# A nanobody at the helix and strand surface of an OsmC family peroxiredoxin

A surface that mixes charged side chains, hydrophobic groups and backbone amides poses a problem of exchange: a binder must repay each polar group for the water it displaces while fitting the nonpolar parts between them. Here that surface belongs to an OsmC family peroxiredoxin from Gemmatimonadota, and the binder is a nanobody (VHH). Every structure is computed, and every statement about binding is inferred from those models without measurement.

Target sequence: MPEGVVSPHPIVVVWEGGKRYRGGLPGGPTLLVDGDRVVGPSPVDGLIVALGSCSAIDLVEILEKRRTPATSLEVQVEFSRALTPPRRLTEAHLRFTVATASELHHVERAVQLSFEKYCSVATSLAPDVQLSWSVEIREPTSAQGPG

Starting nanobody: EVQLQASGGGLVQAGGSLRLSCAASGRTDSIYVMAWFRQAPGKEREFVTAISWLDDSTSYTDSVKGRFTISRDNAKNTVYLEMNSLKPEDTAVYYCATSTYHIVRGADSESRYNYWGQGTQVTVSS

Modelled complex:
Amino acid sequence: MPEGVVSPHPIVVVWEGGKRYRGGLPGGPTLLVDGDRVVGPSPVDGLIVALGSCSAIDLVEILEKRRTPATSLEVQVEFSRALTPPRRLTEAHLRFTVATASELHHVERAVQLSFEKYCSVATSLAPDVQLSWSVEIREPTSAQGPG
Amino acid sequence: EVQLQASGGGLVQAGGSLRLSCAASGRTDSIYVMAWFRQAPGKEREFVTAISWLDDSTSYTDSVKGRFTISRDNAKNTVYLEMNSLKPEDTAVYYCATSTYHIVRGADSESRYNYWGQGTQVTVSS
């Protein structure tokens, strides 16, 4: 039996016609998804964006704590879906490209730690979803990442 | 390109031991995981063991736990498989494989491995 804390407010997802949906906390910022990918990413795209951003948040925070902040970060997520309905996510590979003064080993350890302990999105995926990652380091710029 | 050369196979009596080697050459800076798979006659190829280049963590299929040990030599880009207490059901062609990705889950899946060696025959007689 799972134990946890009930969110004090529901996420609300509102149909706006066609395959377009807008969701968020009441009164807060919203996310638009579109099953046709015309005016927004699809729901599966949203899952992939959540996976990439959740692990990226951990990496950025860890590098800040090491005093080697990221001055840029991009995560490319390659993924596969089953051939038959419901065409579930079967695997994802995350390629982190990060500009930092940190050494490669420390960045790799940070990403590893995110997947082991901190990335709630990754740990919420079905356990048979294959996950892998790689890291490329770039030289930092004089400016820190977007503000 | 990574090239893999597996060696060390042979004929051994049940209860005996063998040590397999897999030497990597070429673009070895892209190796993150190395693994052994095996294929017995008439059967599908199956996962045996893997080792991560990041932290030397290992995984093993249940049927070899406690009998097989994977290890590596960073200086030589070589992986070893120590096989002890061999049984006739261990008879197979043993393949080494490498992944160019760090694997979070799915190390036992062939699809995670980009480069494969030719294999080395292990035969365990009763």

Residues are numbered sequentially along each chain, not by an antibody scheme. All mutations are in the binder, and each step is compared with the parent sequence, the best design up to that point.

## The CDR2 and CDR3 loops

Step 1 changes aspartate 55 to glutamate in CDR2. The starting nanobody cannot be placed reliably on the target, so Asp55 has no assignable partners. The variant's affinity is estimated to be lower than the parent's. Its placement is also uncertain, leaving the result unexplained, and the mutation is dropped.

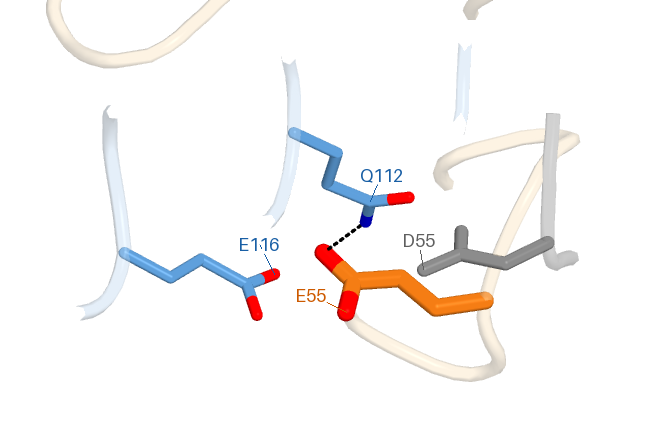
Aspartate 55 to glutamate near target Gln112 and Glu116, with the old side chain gray, the new one orange and target residues blue. Dashes in these pictures mark polar contacts in a single prediction; the text counts only contacts that most of the models share.

Step 2 combines leucine 54 to phenylalanine in CDR2 with arginine 105 to aspartate in CDR3, neither with known contacts. The likely result is worse binding. Without a trustworthy complex, neither the added bulk nor the reversed charge can be blamed, and both are discarded.

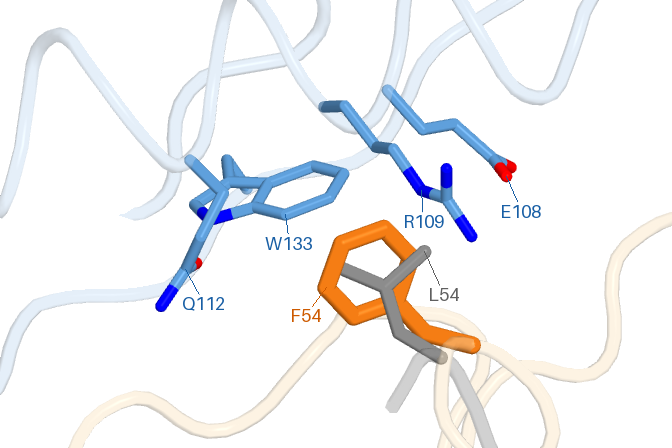
Leucine 54 to phenylalanine, with target Glu108, Arg109, Gln112 and Trp133.

Step 3 changes arginine 112 to methionine, at another CDR3 position with undefined partners. Predicted affinity improves, and this variant becomes the parent sequence. The complex now has a credible arrangement, with Met112 against target His93 and Gln130. A flexible, neutral side chain probably lies on these strand residues more easily than a charge that needs water.

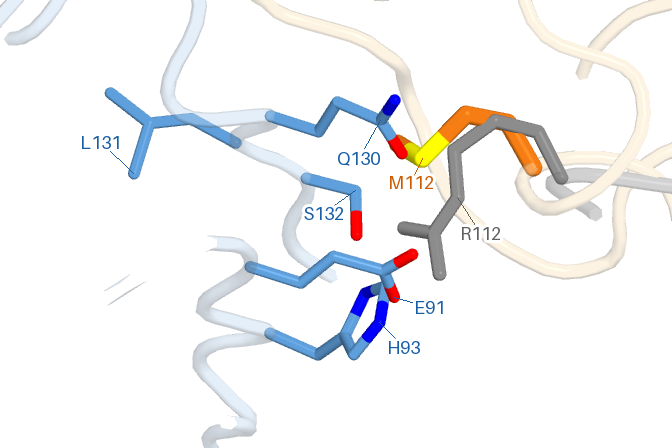
Arginine 112 to methionine, with target Glu91, His93, Gln130 and Ser132.

Step 4 changes arginine 105 to leucine. Arg105 hydrogen-bonds to the backbone of target Ala126 and Val129, rests against Pro127 and pairs main chain to main chain with Leu131. With leucine introduced, modelled affinity falls. Leu105 keeps the pairing and touches Leu131, but the loop bonds vanish, as do some contacts of binder Tyr101 and Ser111. The loop's carbonyls probably need arginine's long hydrogen-bond donor, and Arg105 stays.

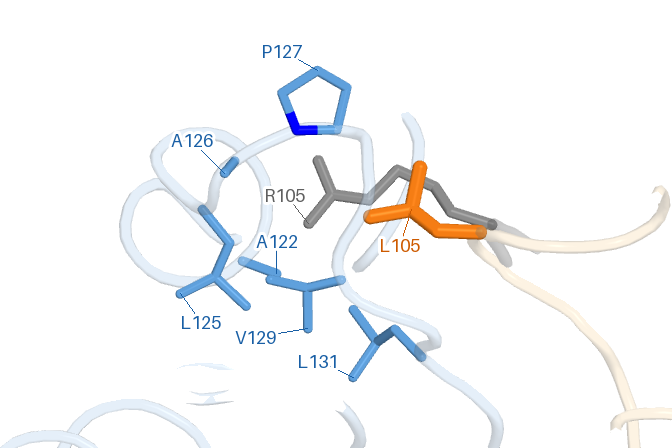
Arginine 105 to leucine, with target Ala126, Pro127, Val129 and Leu131.

## The strand face and neighbouring helix

Step 5 pairs tryptophan 53 to leucine in CDR2 with tyrosine 101 to histidine in CDR3. Trp53 has no persistent target contact, whereas Tyr101 lies across target His93, Arg95 and Ser132 through Ser134 and hydrogen-bonds to Arg95. The pair should make binding tighter, and both are carried forward. Leu53 also stays clear of the target. His101 retains the Ser132 to Ser134 stretch and hydrogen-bonds to Ser132, while binder Tyr32 gains target Glu108 and Trp133. The loops may settle differently, but neither mutation can be credited alone.

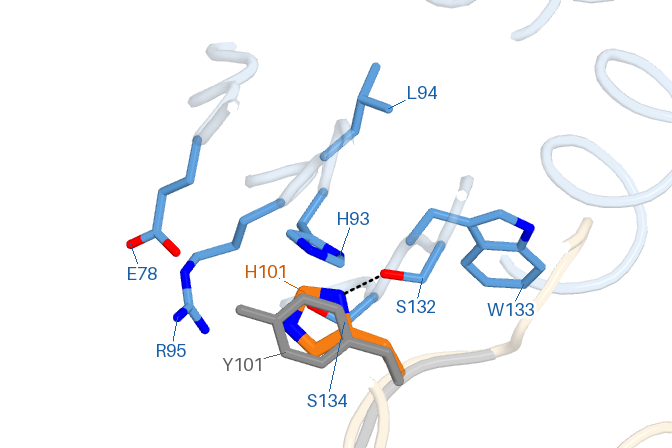
Tyrosine 101 to histidine, with target His93, Arg95, Ser132, Trp133 and Ser134.

Step 6 combines histidine 101 to leucine with arginine 105 to tyrosine. His101 bonds to target Ser132, and Arg105 to the backbone of Ala126, Pro127 and Val129. Affinity is estimated to be far below the parent's, and the pair is rejected. Both new residues still touch the target, but neither side chain hydrogen-bonds to it. Binder Tyr32 also loses Glu108 and Trp133, although His102 gains a bond to Glu108. The combined polar losses plausibly explain the drop.

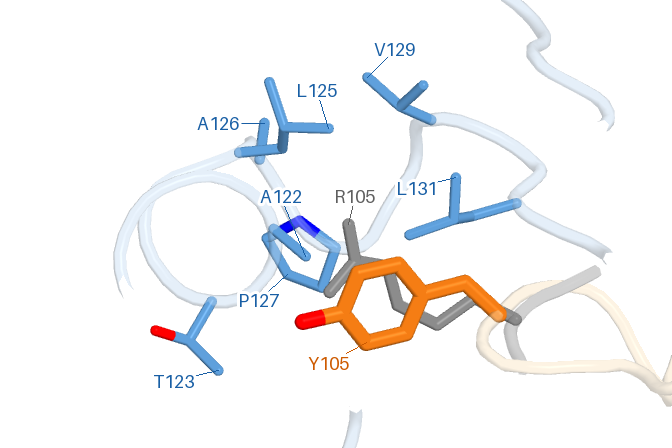
Arginine 105 to tyrosine, with target Ala126, Pro127, Val129 and Leu131.

Step 7 changes aspartate 55 to valine. Asp55 hydrogen-bonds to target Gln112 but lies near the like charge of Glu116. Binding is likely unchanged, so the parent stands. Val55 leans on target Arg109 and Gln112, while binder Leu54 and His101 gain contacts and Tyr32 loses some. Relief of repulsion may roughly offset the lost hydrogen bond.

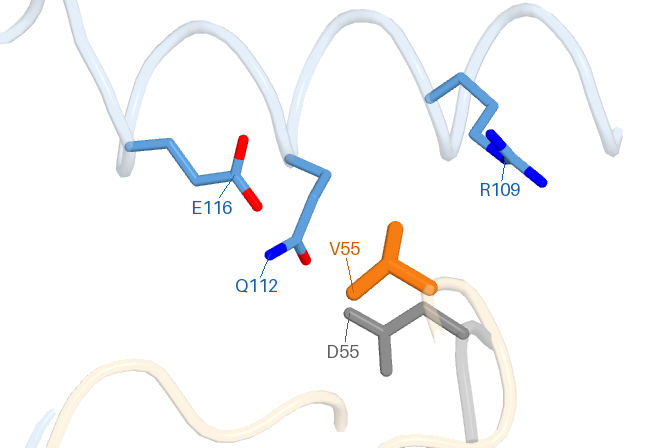
Aspartate 55 to valine, with target Arg109, Gln112 and Glu116.

Step 8 changes tyrosine 32 to arginine in CDR1. Tyr32 hydrogen-bonds to target Glu108 and the Val135 backbone, and touches Trp133 and Ser134. The prediction is an improvement, and Arg32 joins the parent sequence. It forms a salt bridge with Glu108, while binder Leu54 gains target Arg109 and His101 shifts toward His93. Complementing the helix's carboxylate appears to be worth more than the ring's broader contact.

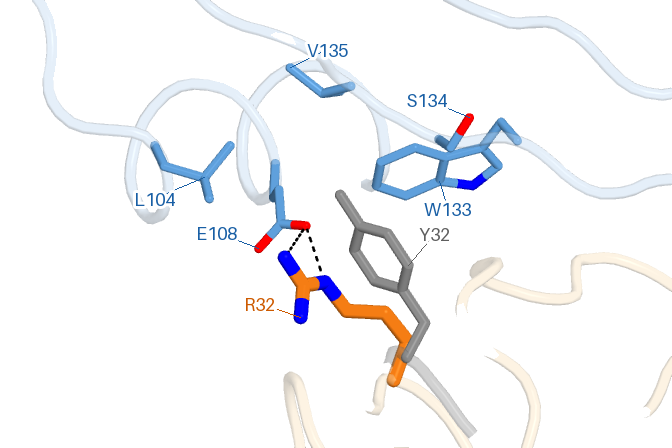
Tyrosine 32 to arginine, with target Glu108, Trp133, Ser134 and Val135.

## The CDR3 backbone and its surroundings

Step 9 combines arginine 32 to histidine with arginine 105 to tyrosine. Arg32 pairs with target Glu108, and Arg105 now bonds to the backbone of Ala122, Leu125 and Ala126. With both mutations, computed affinity falls, and the arginines are retained. His32 only grazes Glu108, and Tyr105 contacts just Leu131. Losing either the salt bridge or the loop bonds could account for the decline.

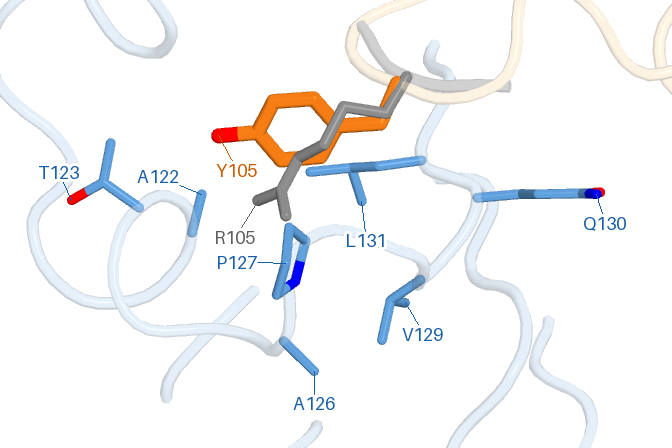
Arginine 105 to tyrosine, with target Ala122, Ala126, Pro127 and Leu131.

Step 10 pairs isoleucine 103 to leucine with valine 104 to proline in CDR3. Ile103 makes only glancing contact with target Leu131 and Ser132. Val104 sits against Phe115 and Leu131 and shares a main-chain hydrogen bond with the latter. These mutations should weaken binding and are not kept. Leu103 meets Ser132 and Pro104 adds Trp133, but the main-chain bond disappears. Proline has no amide hydrogen to donate, a plausible cause, though it is not tested alone.

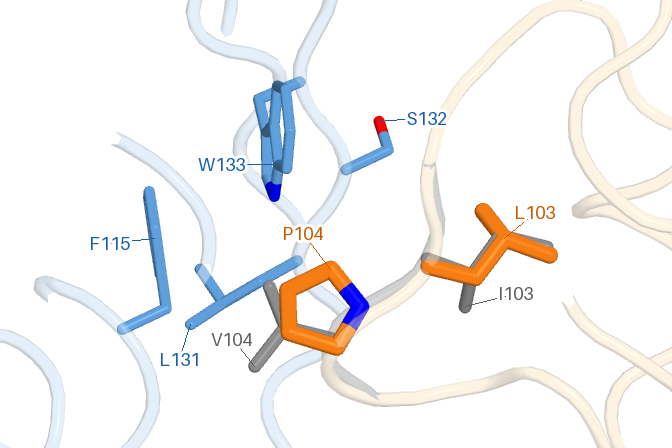
Valine 104 to proline and isoleucine 103 to leucine, with target Phe115, Leu131, Ser132 and Trp133.

Step 11 combines serine 52 to lysine in CDR2 with serine 99 to alanine in CDR3. Neither serine has a lasting target contact. Affinity is estimated to be higher than the parent's, and both mutations are adopted. The new residues also stay off the target, while binder His101 regains contact with target Ser132 and loses its hydrogen bond to His93. The contacts do not explain the gain.

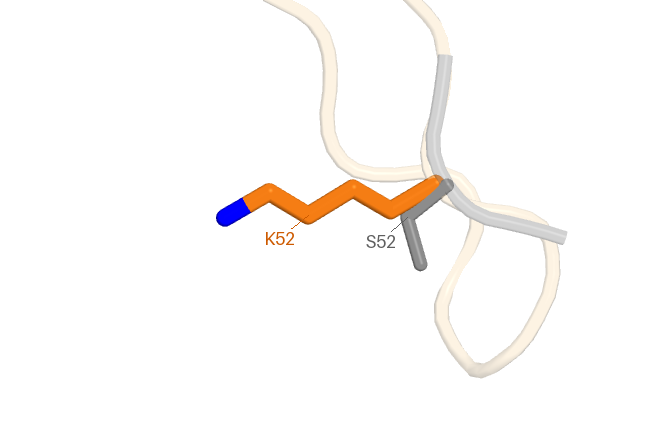
Serine 52 to lysine, with no target residue close enough to be drawn.

## The helix around target Glu108

Step 12 changes arginine 32 to tryptophan, at the salt bridge to target Glu108. The likely outcome is worse binding, so Arg32 remains. Trp32 still lies against Glu108, which suggests that mere contact cannot substitute for an opposite charge.

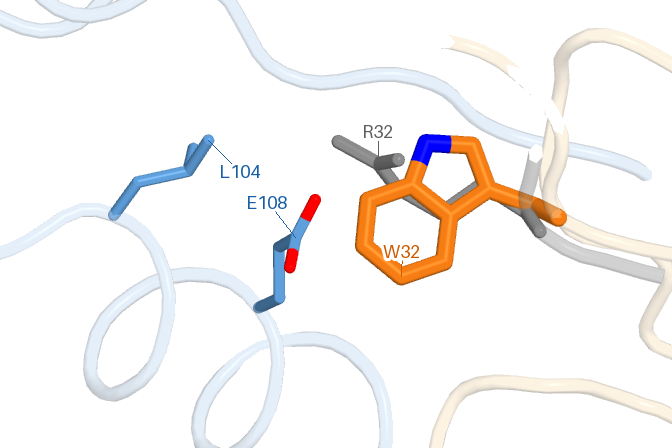
Arginine 32 to tryptophan, with target Leu104 and Glu108.

Step 13 combines arginine 32 to leucine with leucine 54 to glutamine. Arg32 pairs with target Glu108, while Leu54 lies along Glu108, Arg109 and Gln112 and makes a backbone hydrogen bond to Arg109. Predicted affinity declines steeply, and both mutations are discarded. Leu32 has no stable partner, Gln54 only hydrogen-bonds to Gln112, and binder Asp55 and His102 lose helix contacts. The size of the loss may reflect two neighbouring holds on the helix failing together.

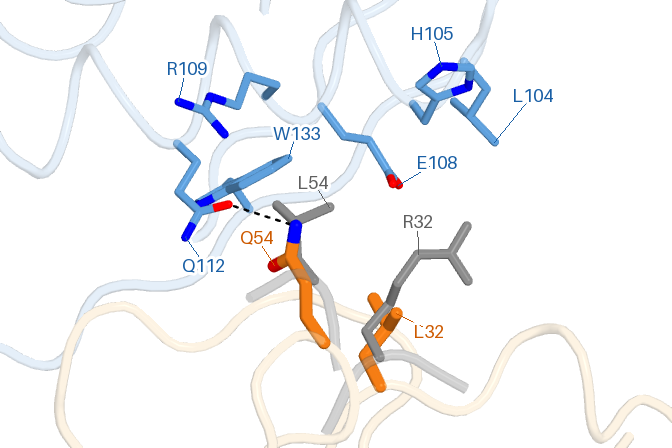
Leucine 54 to glutamine and arginine 32 to leucine, with target Glu108, Arg109 and Gln112.

## The strand edge and helical flank

Step 14 pairs valine 104 to leucine with glycine 106 to asparagine in CDR3. Val104 contacts target Phe115 and Leu131, and Gly106 just brushes Gln130. With the pair introduced, modelled affinity falls, and the parent stands. Leu104 preserves valine's contacts and Asn106 adds bonds to the Pro127 and Gln130 backbone, but binder Arg105 loses its bond to Ala122. The extra bulk may displace that arginine, though the contacts give no clear explanation.

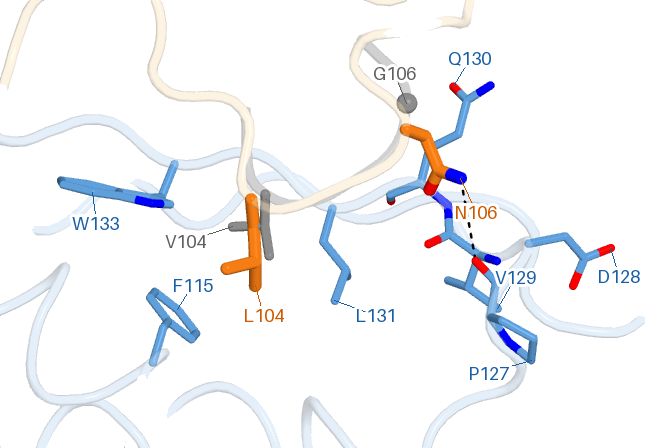
Valine 104 to leucine and glycine 106 to asparagine, with target Phe115, Pro127, Gln130 and Leu131.

Step 15 changes arginine 32 to tyrosine, returning the partner of target Glu108 to its original identity. This should make binding weaker, and Arg32 is kept. Tyr32 hydrogen-bonds to Glu108, but a neutral hydroxyl appears to be a poorer partner than a cation, in agreement with step 8.

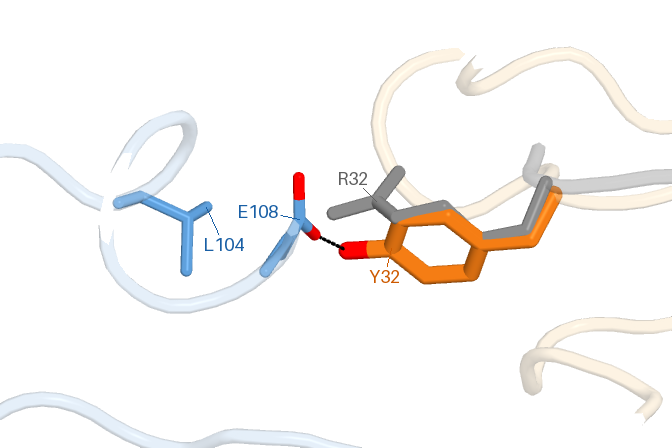
Arginine 32 to tyrosine, with target Leu104 and Glu108.

Step 16 combines leucine 54 to tyrosine with serine 109 to threonine in CDR3. Leu54 spans target Glu108, Arg109 and Gln112, and binder Ser109 hydrogen-bonds to Gln130. Affinity is estimated to be lower, and neither mutation is retained. Thr109 preserves its bond, but Tyr54 loses Glu108 and the backbone bond to Arg109, and binder Asp55 loses Gln112. The ring may fit the helix poorly, although threonine's share is unknown.

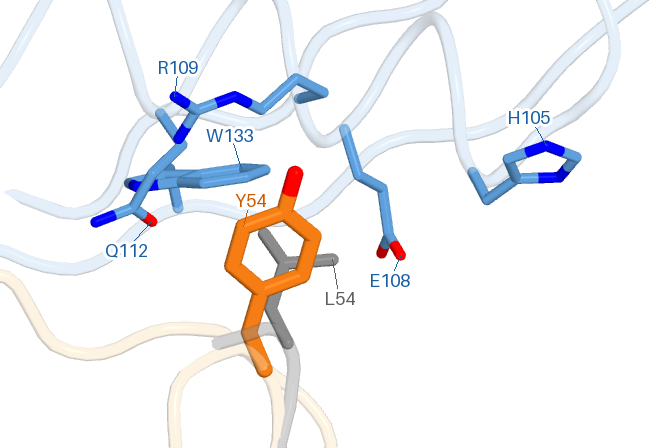
Leucine 54 to tyrosine, with target Glu108, Arg109 and Gln112.

Step 17 pairs leucine 54 to aspartate with arginine 105 to tyrosine, altering the residues that lie on the target helix and bond to the loop backbone. The likely result is much worse binding, so the parent is unchanged. Asp54 only hydrogen-bonds to target Gln112, and Tyr105 again contacts just Leu131. Separate parts of the interface weaken at once, and a carboxylate near Glu108 may add repulsion.

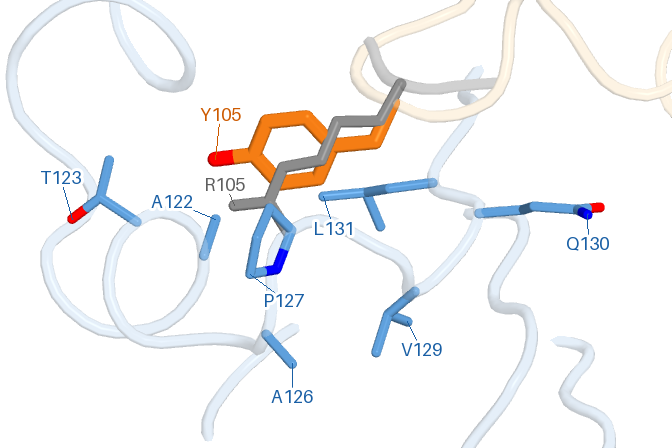
Arginine 105 to tyrosine, with target Ala122, Ala126, Pro127 and Leu131.

Step 18 changes histidine 101 to tyrosine, where His101 rests on target His93 and Ser132. Predicted affinity shows no real departure from the parent's, and histidine stays. Tyr101 touches the same residues, so either ring seems adequate. This also cautions against crediting histidine alone for step 5.

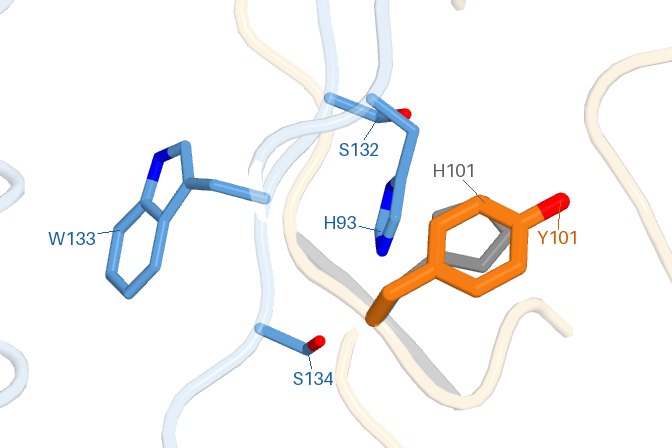
Histidine 101 to tyrosine, with target His93, Ser132, Trp133 and Ser134.

## The assembled interface

The best design is the one from step 11, carrying Arg32, Lys52, Leu53, Ala99, His101 and Met112. It is predicted to bind far better than the starting nanobody, and its interface is modelled with confidence.

Final nanobody: EVQLQASGGGLVQAGGSLRLSCAASGRTDSIRVMAWFRQAPGKEREFVTAIKLLDDSTSYTDSVKGRFTISRDNAKNTVYLEMNSLKPEDTAVYYCATATHHIVRGADSESMYNYWGQGTQVTVSS

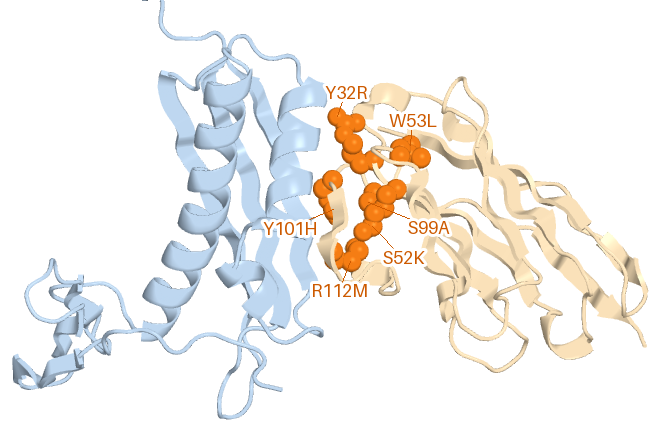
The whole final complex, with the target pale blue, the binder pale orange and side chains that differ from the start as orange spheres.

The predictions favor a binder that holds the target's strand, loop and helix together. Along the strand, binder His102 pairs its backbone with target Trp133, and Val104 and Arg105 pair theirs with Leu131, while the small hydrophobic side chain of Val104 meets Phe115. Across the strand face, the models prefer methionine to arginine at 112, accept histidine or tyrosine at 101, and place the hydroxyl of Ser109 on target Gln130.

The clearest preferences are for arginine at 105, donating hydrogen bonds to the target backbone around Ala126, and arginine at 32, countering target Glu108. Leu54 supplies aliphatic contact with the same helix, although its replacements are only tested alongside other mutations. Position 55 accepts aspartate or valine.

The predictions argue against neutral replacements for either arginine and, less directly, against proline in the paired backbone and polar or aromatic side chains at 54. On this surface, added contact is not expected to repay a lost salt bridge or broken bonds to the backbone.